The target is protoporphyrinogen IX dehydrogenase [quinone] from Pseudomonadota, an enzyme of heme biosynthesis, and the binder is a 64-residue minibinder.

Target sequence: MSALLLYCSTDGQTKKIITQIANELRQHGYECDVRDLTSVQQSLNLDTYKKVLIGASIRYGHFNKALDKFITRHLVQLNNMPTAFFGVNLTARKEEKSTPETNSYIRKFLDKTPWKPVLTSVFAGALLYPRYKWIDRVMIQLIMKMTDGETDPTKEIEYTDWNKVSEFANKFTQIE

Starting binder: MLTEEEIIDLALLAFFGDRIKEYGSVENYVKEFYVDEEDEAFEFLLKKYIEVLKKYKIKYAKLQ

Structure prediction before any mutation:
């Protein structure tokens, strides 16, 4: 079975997550085509895939505009095949914000988009201070300070629940 | 050279300045990407930016 796995990653964590999902799907006999959504050509043909997964990260309250552009371009096909979506953000590290219904960014996106994926999730990302540009480091430190999170600019902390990621990959094999 | 406070002030000016350049104004950026009830972090950053504008007496014509 052929699946298209598209990602928008700001600092690499979303790419890491969707790569792990691809590896688990391949163990179920899938042929996975993993692509960066920001570099996908307008001529991409969805007809050769049975399922589509899109994973996207949020920074500063929004997704990369490539997400909405892709959805708009392929809306009819995406809504006529099995599709899934996951968001990645730091707020999902908190249990009370760890579902598509309780994470306001994911809820708002899913409410507004005309695309209706049959499976949705949200995963906590990672805090990767040494990799940030200096402006992003300061902004993220301010956000984390306000939310009583980690502000040490030497830290890398992975909040991702890999069991949750694996459960999502298994559910993806079951969507129709 | 620069104090920690001055570094924070400069980062806020640069962060929002880049968004103003891309979207034309803070109002346009906020309208595009304002997340309401559950993302107090963005509102916090915007509030701090406005404080920095006042601190350095930088005109913010769209608010007047």
């Amino acid at each position: 079975m052929s699946a298209l796995l598209l990602y928008c990653s700001t600092d690499g964590q979303t790419k890491k997550i969707i790569t792990q999902i691809a590896n688990e799907l391949r163990q179920h006999g899938y042929e996975c085509d993993v692509r960066d959504l920001t570099s996908v050509q307008q001529s991409l043909n969805l007809d050769t895939y049975k399922k589509v997964l899109i994973g996207a990260s949020i920074r500063y309250g929004h997704f990369n505009k490539a997400l909405d552009k892709f959805i708009t371009r392929h809306l009819v096909q995406l809504n006529n095949m099995p599709t899934a979506f996951f968001g990645v953000n730091l707020t999902a590290r908190k249990e009370e914000k760890s579902t598509p219904e309780t994470n306001s960014y994911i809820r708002k996106f899913l409410d507004k988009t005309p695309w209706k994926p049959v499976l949705t999730s949200v995963f906590a990302g990672a805090l990767l201070y040494p990799r940030y540009k200096w402006i992003d480091r300061v902004m993220i430190q301010l956000i984390m300070k306000m939310t009583d999170g980690e502000t040490d600019p030497t830290k890398e902390i992975e909040y991702t629940d890999w069991n949750k990621v694996s459960e999502f990959a298994n559910k993806f094999t079951q969507i129709e | 050279m620069l104090t920690e406070e001055e570094i924070i002030d400069l980062a806020l000016l640069a962060f929002f300045g880049d968004r103003i350049k891309e979207y034309g104004s803070v109002e346009n950026y906020v309208k595009e990407f304002y997340v309401d009830e559950e993302d107090e972090a963005f509102e916090f950053l915007l509030k701090k930016y406005i404080e920095v504008l006042k601190k350095y007496k930088i005109k913010y014509a769209k608010l007047q």

The site includes a largely hydrophobic helical stretch of the target, from W134 to T147, the loop carrying Y60 and H62, and a more polar region around K94, K97, S104 and Y105. Every structure and effect on binding described here is computed, not measured in a laboratory. Each trial applies several swaps to the reference, the best design so far. Swapped residues always belong to the binder.

Following L10V, A11S and F15Y in trial 1, all in helix 1, the binder is predicted to bind much less tightly. V10 gains a steadier contact with target W134, but S11 loses alanine's contact with that residue, and Y15 loses target I135. The new hydroxyl groups may suit this nonpolar surface poorly.

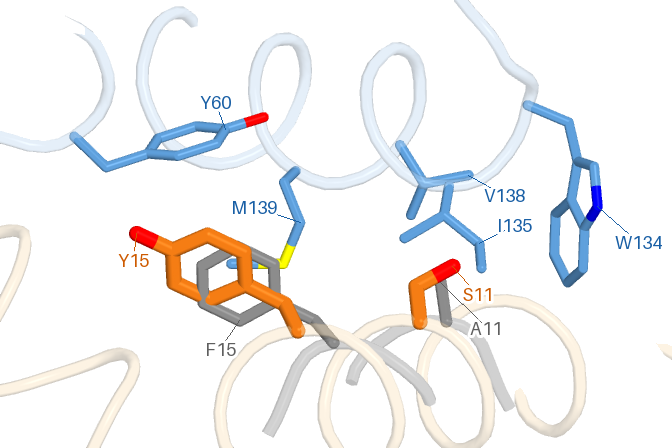
A11S and F15Y near target Y60, W134, I135, V138 and M139, with old side chains gray, new ones orange and target residues blue. Here and below, any dashes link polar atoms that lie close in one sampled model; the text goes by what most predictions agree on, which may be fewer bonds.

In trial 2, the binder with I7V, A11I and E38D is predicted to fall far short of the reference. V7 and I11 both lose target W134, and the binder shifts. In helix 3, D38 gains a salt bridge to target K97, apparently too little to compensate.

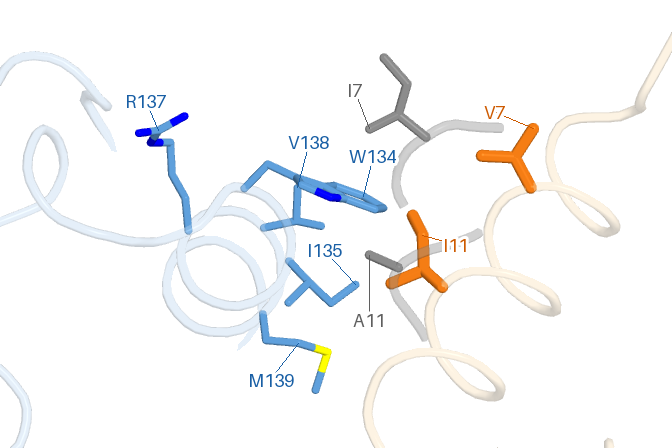
A11I and I7V beside target W134, I135, R137, V138 and M139.

The likely effect of A14I, F42L and F44Y in trial 3 is stronger predicted binding. The pose shifts, and the larger I14 adds target W134 to alanine's contact with I135. In helix 3, L42 settles against target Y60 and I143, where phenylalanine had no stable partner, while Y44 keeps M146 but gives up L142. Better hydrophobic fit may explain the gain, though no swap is tested alone. This design becomes the reference.

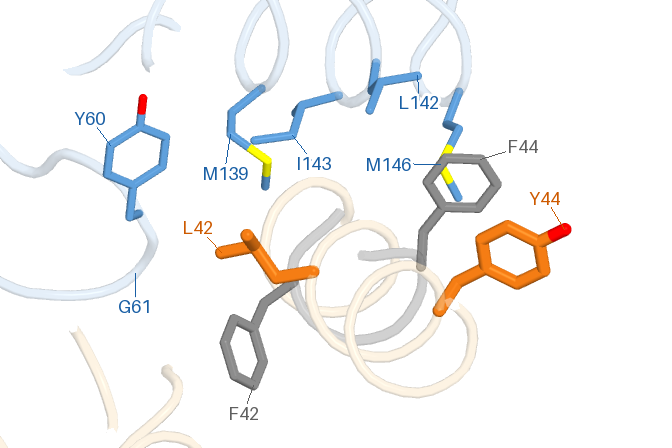
F42L and F44Y with target Y60, M139, L142, I143 and M146.

With L13I, R19E and E40R in place in trial 4, the modelled binder roughly matches the reference, which is retained. Positions 13 and 40 stay clear of the target. E19 gains a hydrogen bond to target H62, but binder Y23 and Y29 lose interactions with the same loop, perhaps cancelling the benefit.

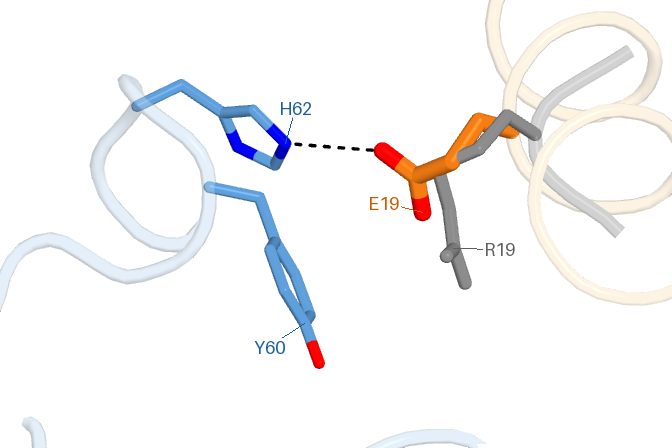
R19E beside target Y60 and H62.

Trial 5 introduces A11S, L42F and L45F, and the model suggests much poorer binding. Serine again loses target W134, and phenylalanine at 42 forfeits leucine's contacts with Y60 and I143. F45 reaches target M139 and I143 in place of M146, while binder E37 loses its salt bridges.

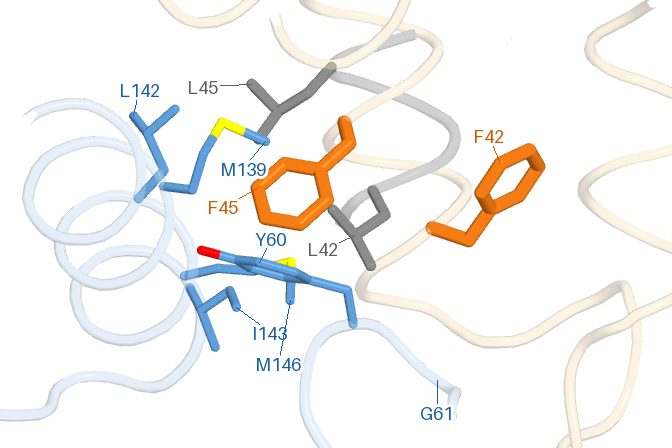
L45F and L42F among target Y60, M139, L142, I143 and M146.

Following A11F, Y29L and F33D in trial 6, binding is expected to be far weaker. F11 spreads over target I135, V138, M139 and L142 but leaves W134. In helix 2, L29 loses tyrosine's hydrogen bonds to target Y60 and H62, and D33, in the following loop, no longer rests on G61 and H62. A broader contact at one position does not guarantee a better interface.

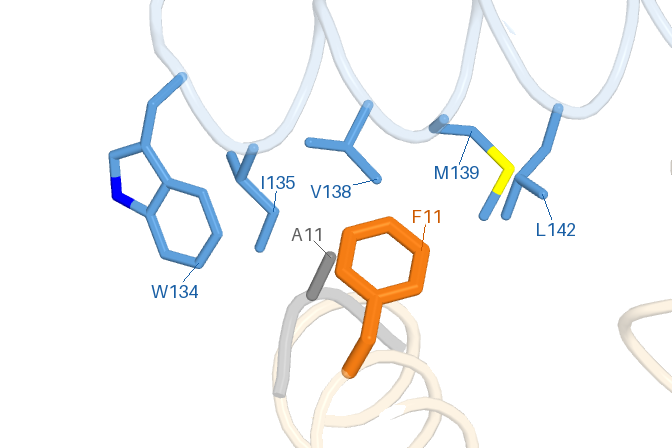
A11F against target W134, I135, V138, M139 and L142.

The binder with R19F, E37Q and E38P, in trial 7, underperforms the reference in the prediction. The pose moves, and none of the new residues holds the target. Neutral glutamine cannot replace the salt bridges from E37 to target K94 and K97. Proline loses the contacts of E38 with target T91 and I143 and may also disturb helix 3.

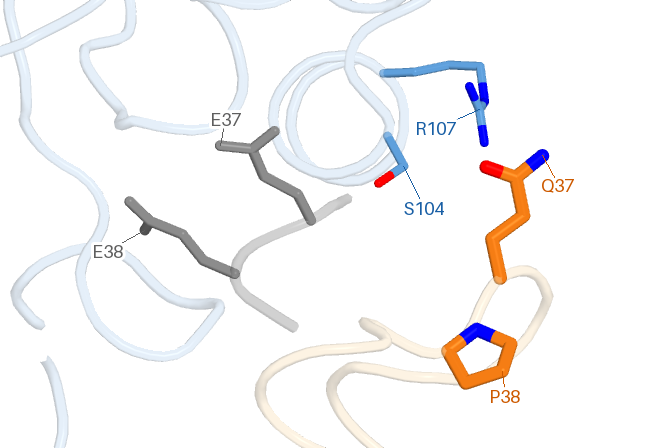
E37Q and E38P near target S104 and R107, with the old binder laid onto the new pose.

The likely effect of L42Y, Y44I and L45I in trial 8 is weaker computed binding. Y42 and I44 keep the existing partners, and I45 trades target L142 for I143. These contacts explain little, although binder E37 does lose its hold on target K97 and T147.

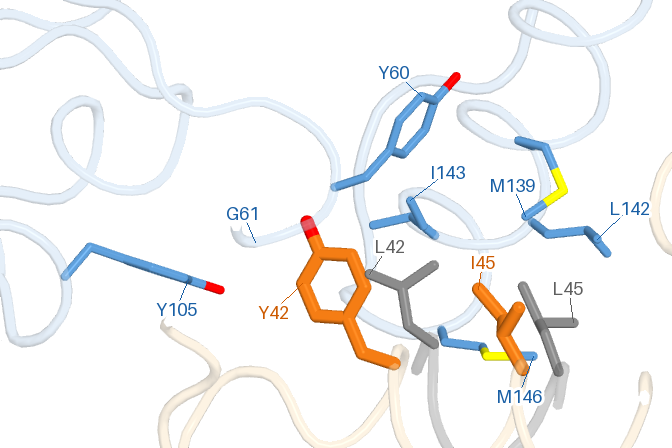
L45I and L42Y with target Y60, M139, L142, I143 and M146.

With F15M, F33T and D39L in trial 9, the modelled binder appears far weaker than the reference. M15 keeps target M139 but loses Y60. Leucine cannot supply the side-chain hydrogen bonding of D39, and the contact with target Y105 disappears, while binder D36 loses K97 and S104. T33 keeps its neighbours and adds a backbone hydrogen bond to target K108, so the harm probably lies elsewhere.

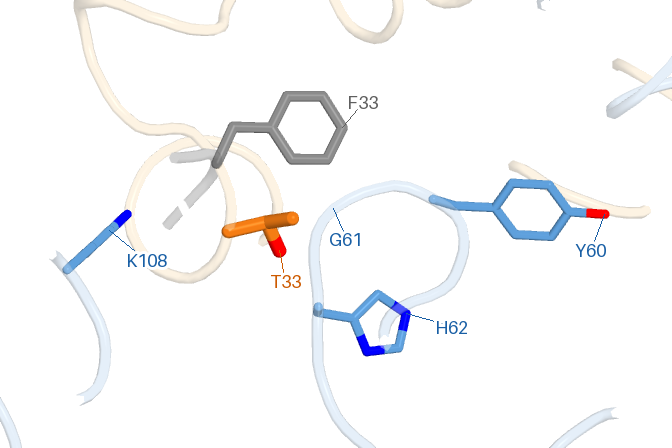
F33T beside target Y60, G61, H62 and K108.

Trial 10 combines A11P, Y34F and E37A, and the prediction is for much worse binding. P11 retains target W134 and V138, though proline may strain helix 1. A37 has no charge to offer target K94 and K97. In the loop, F34 loses tyrosine's contacts with target G61, F63, Y105, K108 and F109.

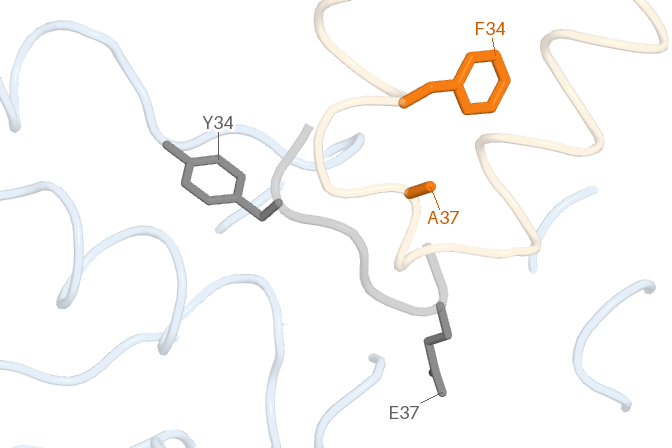
Y34F and E37A, with the old binder laid onto the new pose and no target residue close enough to draw.

Following L10F, L13I and Y34G in trial 11, the binder is predicted to bind more tightly. The contacts give no clear reason: F10 only grazes target W134, I13 stays off the interface, and G34 gives up all of tyrosine's partners. Elsewhere, binder F16 gains target M139 and E22 forms a salt bridge with K65. Glycine might let the loop relax, but that is conjecture. These swaps are carried forward into the new reference.

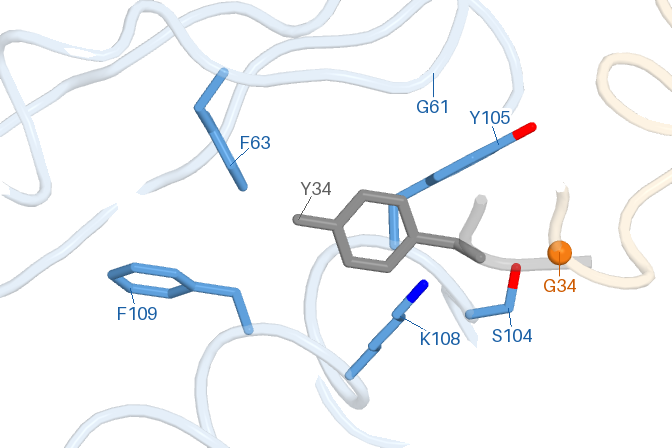
Y34G near target G61, F63, S104, Y105, K108 and F109.

In trial 12, the binder with F10Y, E37D and A41T is expected to underperform the reference. Y10 remains marginal at target W134, T41 keeps I143 but loses M146, and the pose shifts. D37 preserves the charge yet loses target K94, K97 and T147, suggesting that glutamate's length matters too.

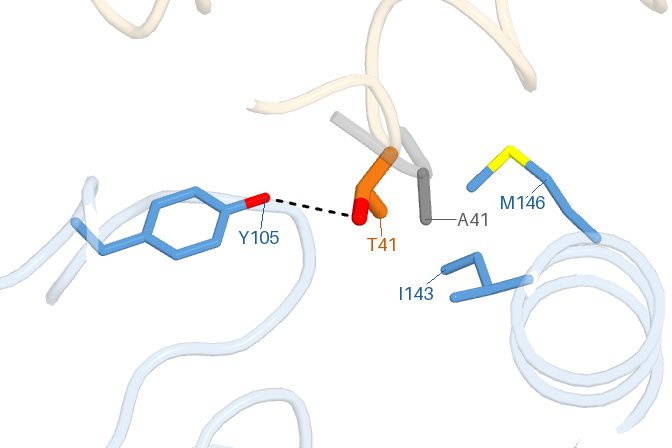
A41T near target Y105, I143 and M146, with the old binder laid onto the new pose.

The likely effect of F33I, E43L and Y49F in trial 13 is little change in predicted binding, and the reference stands. None of these positions engages the target before or after, which probably explains the tolerance, although binder E37 loses its salt bridge to target K97.

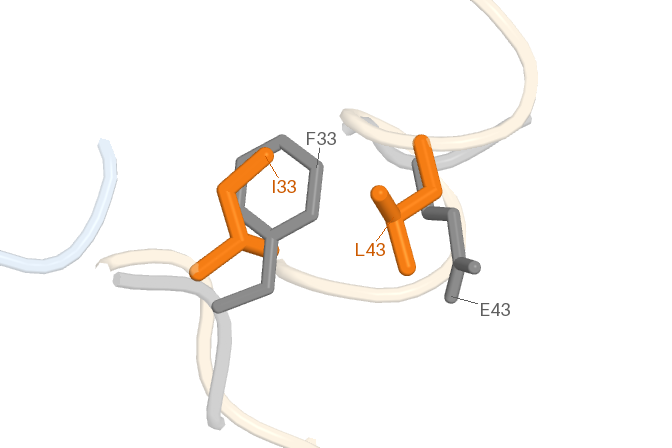
F33I and E43L, with no target residue close enough to draw.

With Y23N, D36V and E38H in trial 14, the modelled binder falls far below the reference. Y23 only brushed target H62, so the acidic residues are the likelier cause. V36 loses aspartate's salt bridge to target K97, hydrogen bond to S104 and contact with Y105. H38 leaves target T91 and I143 for S104.

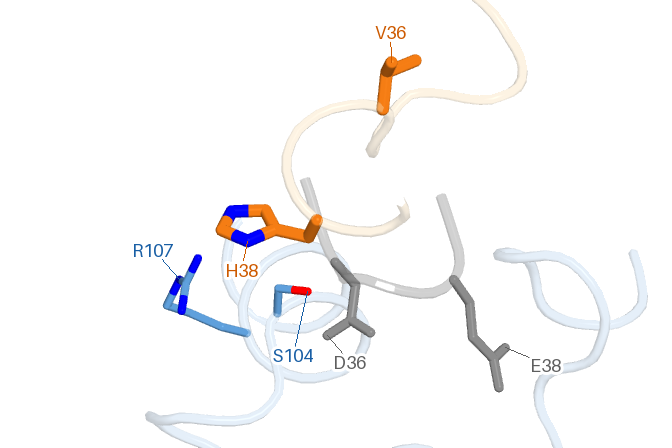
E38H and D36V near target S104 and R107, with the old binder laid onto the new pose.

Trial 15 makes I14L, V30E and Y49F, and the model suggests about the same binding, so the reference is kept. Leucine covers target W134 and I135 as isoleucine does, and positions 30 and 49 remain without target partners.

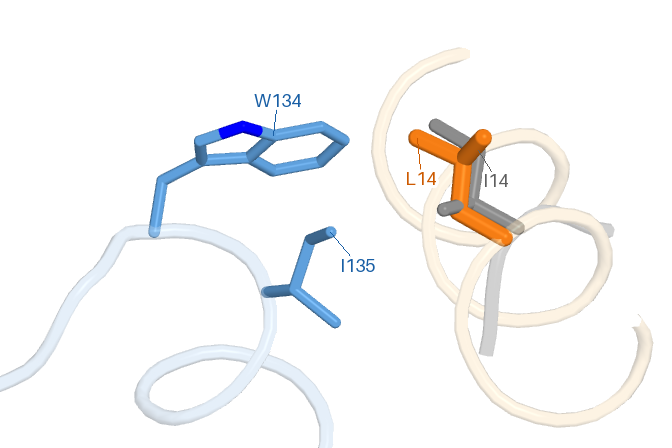
I14L against target W134 and I135.

Following Y23H, E32N and L42F in trial 16, the binder is predicted to bind much less tightly. Positions 23 and 32 exchange only fleeting contacts, but phenylalanine at 42 again fails to hold target Y60 and I143. The binder shifts, and its D36 loses target K97 and Y105.

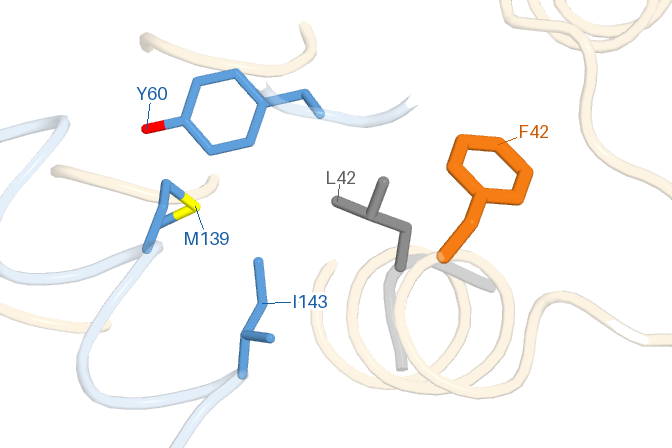
L42F with target Y60, M139 and I143.

The best design overall comes from trial 11 and carries L10F, L13I, A14I, Y34G, F42L and F44Y. It is predicted to bind far better than the starting binder, with a confidently modelled interface.

Final binder: MLTEEEIIDFALIIFFGDRIKEYGSVENYVKEFGVDEEDEALEYLLKKYIEVLKKYKIKYAKLQ

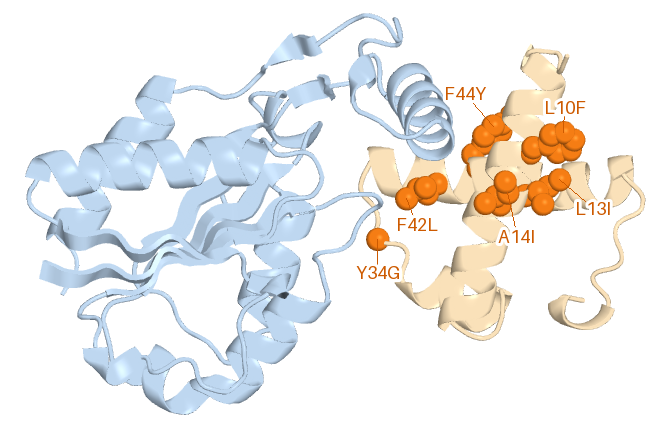
The final complex, with the target pale blue, the binder pale orange and side chains that differ from the start as orange spheres.

The predictions favor a closely fitted hydrophobic surface with an acidic cluster beside it, although the grouped swaps leave each residue's share uncertain. In binder helix 1, they favor I7, a small A11 and isoleucine or leucine at 14 around target W134, with F15 against Y60, I135 and M139. In helix 3, they favor L42 against target Y60 and I143, with A41, Y44 and L45 covering M146. Binder D36, E37, E38 and D39 complement the region around target T91, K94, K97, S104 and Y105, while E22 pairs with K65. Binder positions 13, 30, 40, 43 and 49 appear tolerant, and 34 needs no side chain. The changes to avoid, as modelled, are replacing A11, placing an aromatic ring at 42, shortening E37 and removing charge from the acidic cluster.